Engineer: The target is a DUF302 domain-containing protein from Bacillota: MEMNYELKTDKSFDEAIKSIKEHLEKCKFGVLWELNFKNKLAEKGFEFGRDIQILEVCNPGNAFEVLGKNIEVAYFLPCKIVVYEKDDGMYIGMVRPQKLIELLGDDNLQRIATSIESDLKKAIQDASK

The starting nanobody, numbered sequentially like the target, is: EVQLVESGGGLVQPGGSLRLSCAASGFTFSDYYMSWVRQAPGKGLEWIGEIGYFGGTFYNPSLKSLVTISRDNSKNTLYLQMNSLRAEDTATYYCTASKTFSAFDIGGMDYWGQGTTVTVSS

Analyst: All structures and binding effects here are computed rather than measured, and may be mistaken.

Engineer: What is the expected effect of Y53E/F58W on the nanobody's binding?

Analyst: It is expected to enhance binding, and this variant becomes the working design. Both mutations lie in CDR2. Phe58 rests against target Lys28, Phe29 and Gly30; the larger Trp58 also reaches Glu25 and Pro60, and its ring can donate the new hydrogen bond to the Lys28 backbone. Glu53 gives up the tyrosine's contact with target Lys21 but keeps its backbone bond to Glu25. The tryptophan is a plausible contributor, though the two effects are not separated.

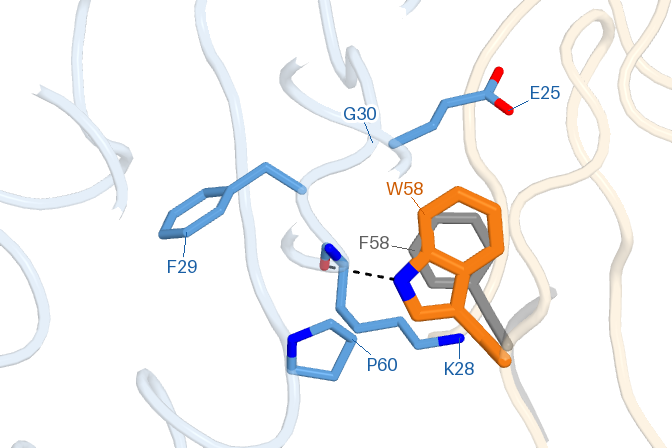
F58W beside target Glu25, Lys28, Phe29, Gly30 and Pro60, with the old side chain gray, the new one orange and target residues blue. Here and below, any dashes link polar atoms that lie close in one sampled model; the text follows the consensus of the predictions, so the two can differ.

Engineer: Is the G56A/F101M/S102T/A103V variant a stronger binder than the working design?

Analyst: Yes, it is predicted to be stronger, and all four mutations carry forward. In CDR2, Ala56 adds packing against target Glu25. In CDR3, Val103 settles against target Pro60, which alanine only grazes. Met101 loses the phenylalanine's packing on target Val31 but keeps the backbone-to-backbone hydrogen bond there, along with contacts to Gly30, Leu32 and Pro60. Position 102 stays off the target. Small nonpolar additions may improve the fit.

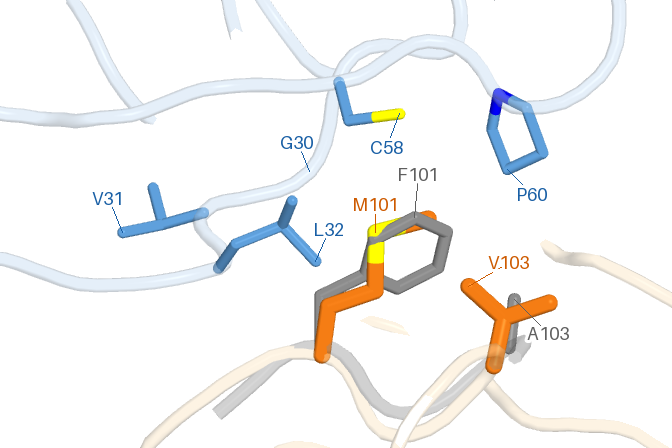
F101M and A103V with target Gly30, Val31, Leu32, Cys58 and Pro60.

Engineer: Any binding penalty from S98A/D105N/G107F?

Analyst: None is predicted, and no bonus either, so the working design stays. These CDR3 positions make no lasting contact with the target before or after, even with a large ring at 107. Binder Thr100 picks up a contact with target Val31, without evident benefit.

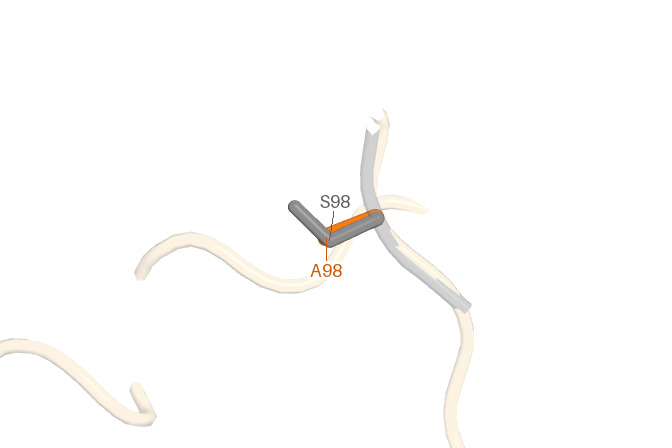
S98A, with no target residue near enough to draw.

Engineer: What should Y33L/G55Y/V103T do to binding?

Analyst: It is expected to diminish binding. In CDR1, Tyr33 lies against target Gly30 and hydrogen-bonds to the Val31 backbone. Leucine is shorter, has no hydroxyl, and loses both interactions. Tyr55 retains the backbone bond to target Glu25, and Thr103 still touches target Pro60. That makes Y33L the likeliest cause, though the others may contribute.

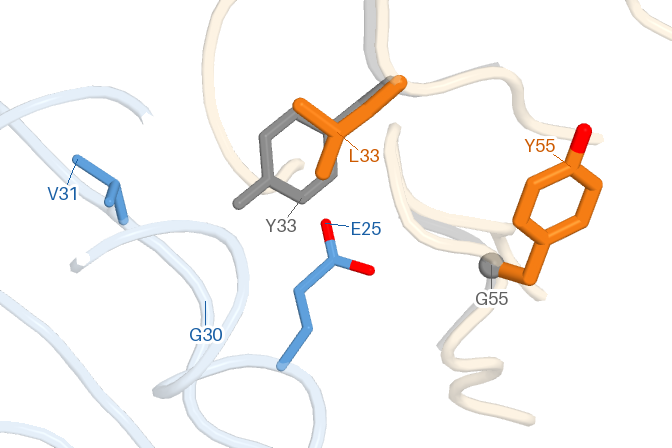
Y33L and G55Y with target Glu25, Gly30 and Val31.

Engineer: Does G55R/T57S/W58G/T100V bind more strongly than the working design?

Analyst: No, it is predicted to be far weaker, with no reliable bound arrangement from which to read new contacts. In the working design, the Gly55 and Thr57 backbones bond to target Glu25 and Lys28, Thr100 touches target Leu32, and Trp58 covers target Lys28, Gly30 and Pro60. Removing that entire ring probably hurts, but it is only one of four changes.

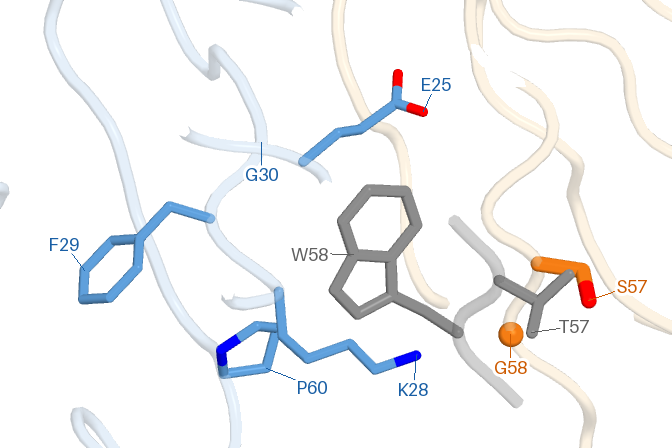
W58G and T57S with target Glu25, Lys28, Phe29, Gly30 and Pro60.

Engineer: Is there a binding penalty from G52D/G55N/A56Y/T100W?

Analyst: Yes, a large predicted penalty, and the binder can no longer be placed with confidence. Gly52, Gly55 and Ala56 all sit by target Glu25, although Gly52 only brushes it. Larger residues might crowd this turn, and Asp52 might repel the glutamate. Tryptophan could also be too bulky where Thr100 meets target Leu32.

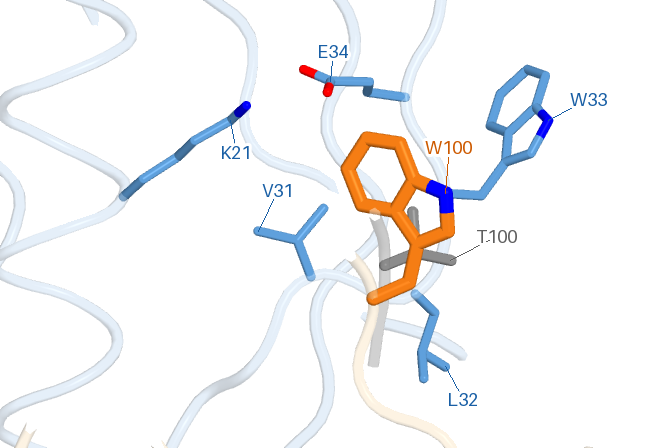
T100W with target Lys21, Val31, Leu32, Trp33 and Glu34.

Engineer: What effect is expected from F54R/W58I/M101F?

Analyst: Binding is expected to fall sharply, and the bound structure becomes uncertain. Phe54 normally lies across Lys18, Lys21, Glu22 and Glu25 on a target helix, where arginine would bring positive charge near the lysines. Ile58 cannot supply the tryptophan's hydrogen bond to target Lys28. Phe101 fits the starting interface, so suspicion falls more on the CDR2 mutations.

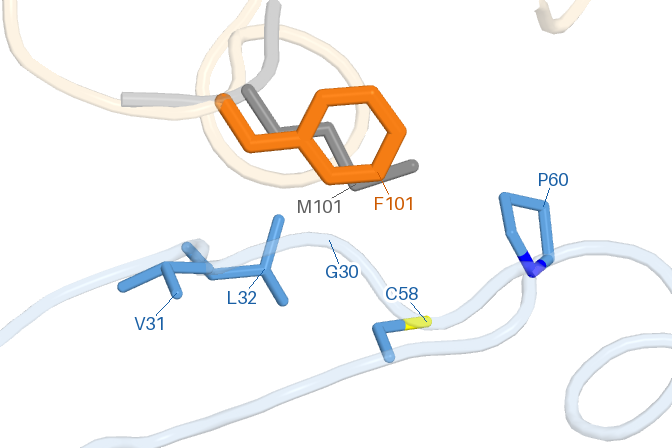
M101F, with the variant laid onto the earlier design's pose, beside target Gly30, Val31, Leu32, Cys58 and Pro60.

Engineer: Is F54L/T57I/T100V/F104Y a stronger binder than the working design?

Analyst: No, it is computed to be much weaker, and its contacts cannot be trusted. Leu54 removes the flat ring from the target helix, while Ile57 and Val100 remove hydroxyls near target Lys28 and Leu32. Tyr104 adds a hydroxyl where Phe104 meets target Leu32, Cys58 and Pro60, a nonpolar patch that may not welcome it. Any of these could matter.

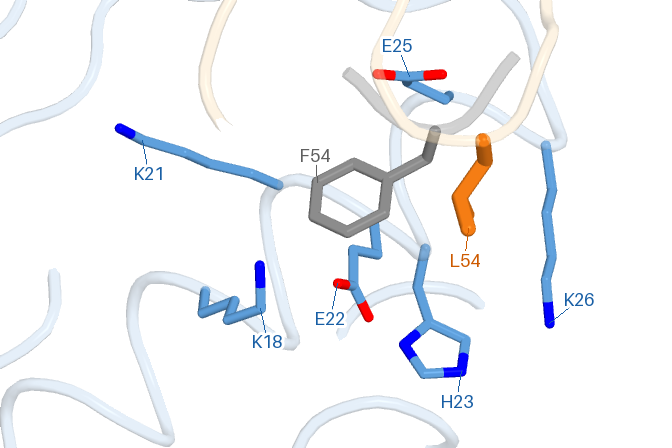
F54L with nearby target residues, including Lys18, Lys21, Glu22 and Glu25.

Engineer: Does E53Y/A56G/M101F/G108A carry a binding penalty?

Analyst: Yes, a heavy one is predicted. Three mutations restore starting residues: Tyr53 regains target Lys21, Phe101 regains packing on target Val31, and Gly56 loses packing on target Glu25. Ala108, like the glycine, has no steady partner on the target. These contacts do not explain so large a drop. Replacing Gly108 might restrict the shape of CDR3.

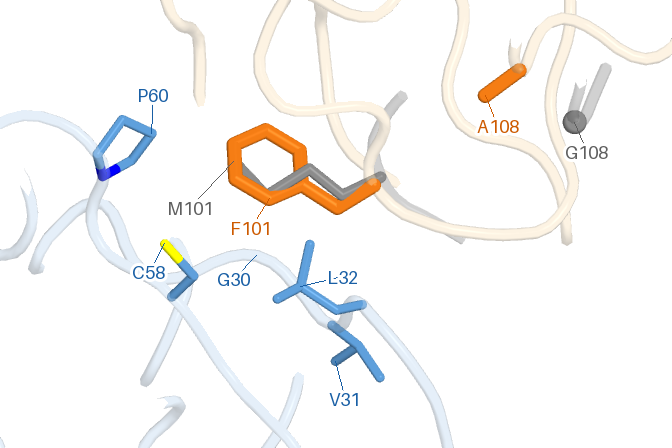
M101F and G108A with target Gly30, Val31, Leu32, Cys58 and Pro60.

Engineer: How is E53Y/A56S/M101G/G108A expected to affect binding?

Analyst: It is expected to diminish binding greatly. Gly101 keeps the backbone bond to target Val31 but loses the methionine's packing on Gly30, Leu32 and Pro60. Tyr53 touches target Lys21 again, Ser56 adds a hydrogen bond to the target's Glu25 backbone, and Thr100 gains a contact with target Val31 and a bond to the Leu32 backbone. These gains apparently cannot offset the missing side chain or any indirect cost of Ala108, which stays off the target.

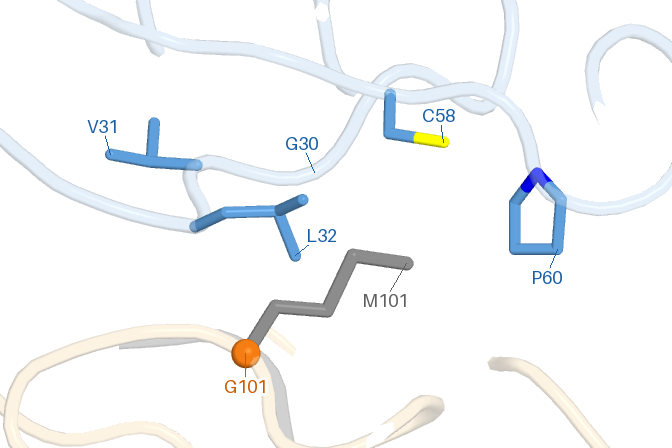
M101G with target Gly30, Val31, Leu32, Cys58 and Pro60.

Engineer: And is E53Y/A56S/M101F/G108A stronger than the working design?

Analyst: No, it is predicted to be far weaker. Phe101 covers the methionine's patch, Ser56 makes its extra bond, and Tyr53 keeps only its backbone bond to target Glu25. Val103 gains target Leu32, but Phe54 loses target Lys18, and Phe104 loses target Leu32 and Cys58. Filling position 101 does not rescue this combination. Every variant with G108A fares badly, though always alongside changes at 53, 56 and 101.

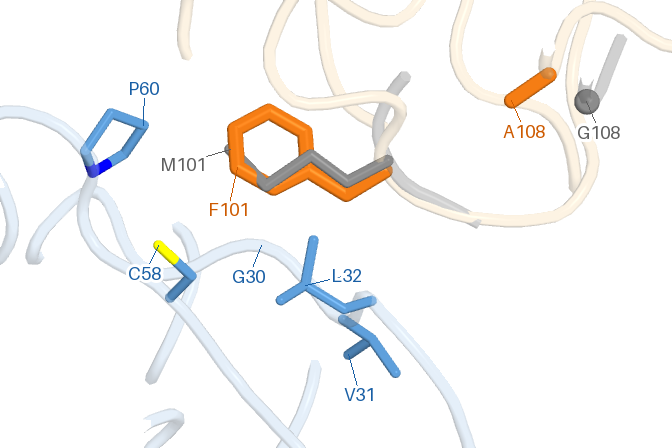
M101F and G108A beside target Gly30, Val31, Leu32, Cys58 and Pro60.

Engineer: Any cost to binding from A56K/M101G?

Analyst: Yes, a large computed cost, with no dependable placement on the target. Gly101 again removes the side chain covering target Gly30, Leu32 and Pro60. Lys56 might seem a good partner for target Glu25, but that glutamate already engages the CDR2 backbone, and a long side chain could disturb the arrangement. The two effects cannot be separated.

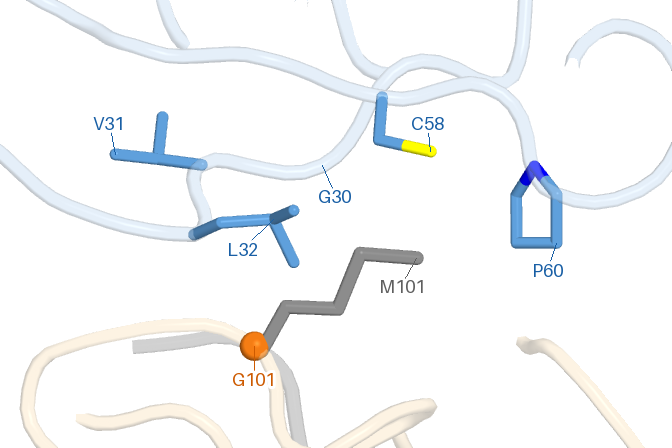
M101G beside target Gly30, Val31, Leu32, Cys58 and Pro60.

Engineer: What is the expected effect of F54N/T57W/F104Y?

Analyst: Much poorer binding is expected, and no convincing complex emerges. Small, polar Asn54 probably cannot replace a ring lying along the carbon stems of the target's lysines and glutamates. Trp57 adds bulk near target Lys28, and Tyr104 again brings a hydroxyl to the nonpolar patch. Every replacement of Phe54 accompanies a steep loss, though none occurs alone.

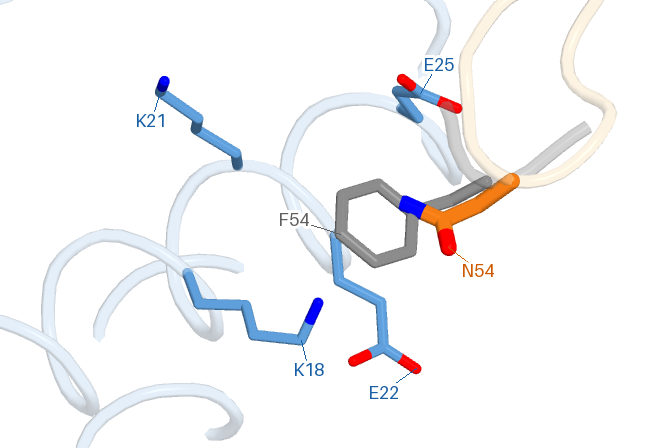
F54N with target Lys18, Lys21, Glu22 and Glu25.

Engineer: Does E53Y/A56S/S98A/V103I bind more tightly than the working design?

Analyst: No, it is predicted to be weaker. Tyr53 regains target Lys21, Ser56 bonds to the target's Glu25 backbone, Ile103 still touches target Pro60, and Ala98 stays clear. Thr100 gains interactions with target Val31 and Leu32, while Tyr33 loses target Gly30, so the contacts offer no clear explanation. The drop is milder than in the other E53Y/A56S variants, suggesting that keeping Met101, Gly108 or both helps.

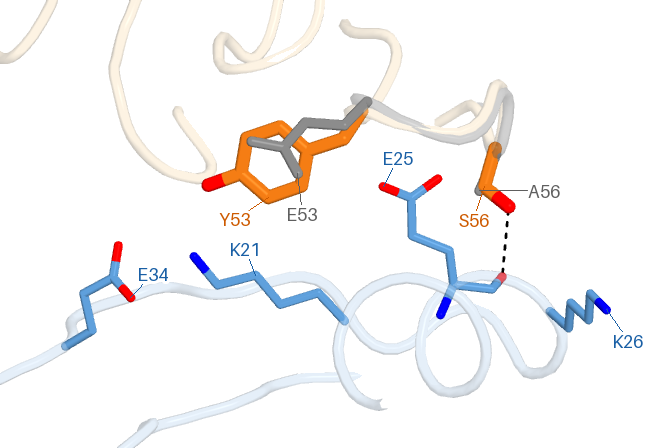
E53Y and A56S with target Lys21, Glu25, Lys26 and Glu34.

Engineer: Any binding penalty from A56N/F104L?

Analyst: Yes, a severe one is predicted. Asn56 preserves the alanine's interactions with target Glu25. Leu104, however, loses the phenylalanine's hold on target Leu32, Cys58 and Pro60, and neighboring Val103 also leaves that proline. Thr100 gains target Val31, but the losses point toward F104L: hydrophobicity alone seems insufficient without the ring's reach and shape.

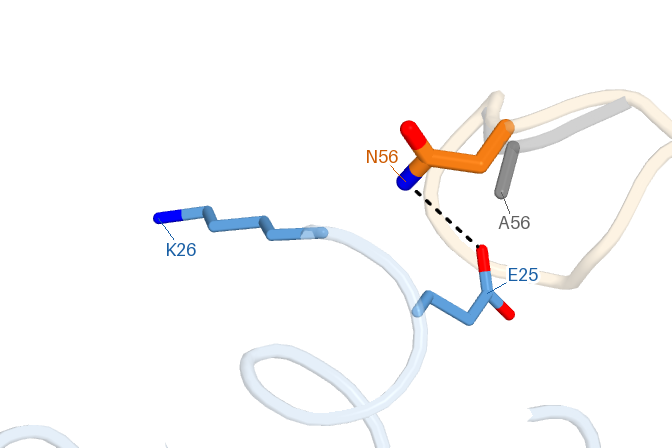
A56N with target Glu25 and Lys26.

Engineer: What should S98A/D105N/M109A do to binding?

Analyst: It is expected to enhance binding, and it becomes the working design. None of these CDR3 positions steadily touches the target before or after. Thr100 gains target Val31 while Val103 loses target Pro60, which hardly explains the improvement. S98A/D105N makes no net difference when paired with G107F, so M109A may help the loop settle, or G107F may mask a benefit from the shared pair.

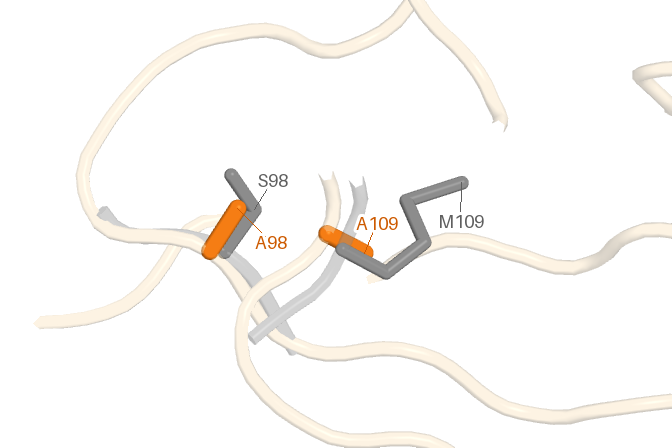
S98A and M109A, with no target residue near enough to draw.

Engineer: Which design comes out best overall?

Analyst: That one, which is predicted to bind far better than the start. It carries Y53E/G56A/F58W/S98A/F101M/S102T/A103V/D105N/M109A, and its sequence is: EVQLVESGGGLVQPGGSLRLSCAASGFTFSDYYMSWVRQAPGKGLEWIGEIGEFGATWYNPSLKSLVTISRDNSKNTLYLQMNSLRAEDTATYYCTAAKTMTVFNIGGADYWGQGTTVTVSS

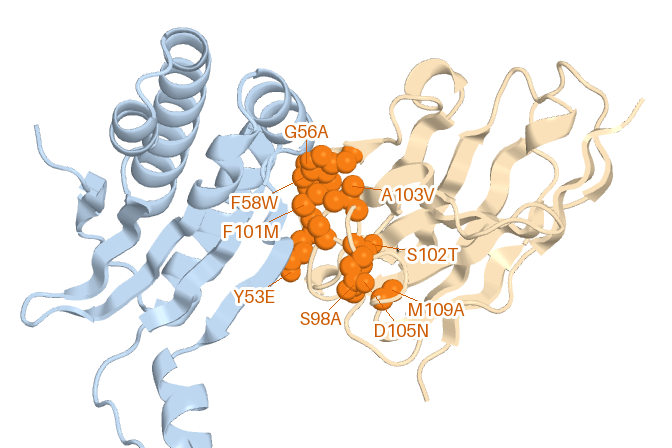
The whole final complex, with the target pale blue, the binder pale orange and side chains that differ from the start as orange spheres.

Engineer: What does this target want from a binder?

Analyst: The predictions favor a CDR2 turn whose backbone, from 53 to 56, hydrogen-bonds to target Glu25, with glutamate at 53 and small residues at 52, 55 and 56. They favor Phe54 against the target helix, Thr57 beside target Lys28, and Trp58 bonding to that lysine's backbone while reaching target Gly30 and Pro60.

Along the target strand from Gly30 to Leu32, they favor packing combined with hydrogen bonds to its backbone, supplied by Tyr33, compact Thr100 and flexible, nonpolar Met101. Phe104 provides a plain aromatic ring for target Leu32, Cys58 and Pro60. Away from the interface, they favor Ala98, Asn105 and Ala109 together, with Gly108 retained.

They disfavor replacing the aromatics at 33, 54, 58 and 104, crowding the CDR2 turn, or cutting position 101 back to glycine. Because the mutations come in groups, these preferences are firmer for combinations than for any single residue.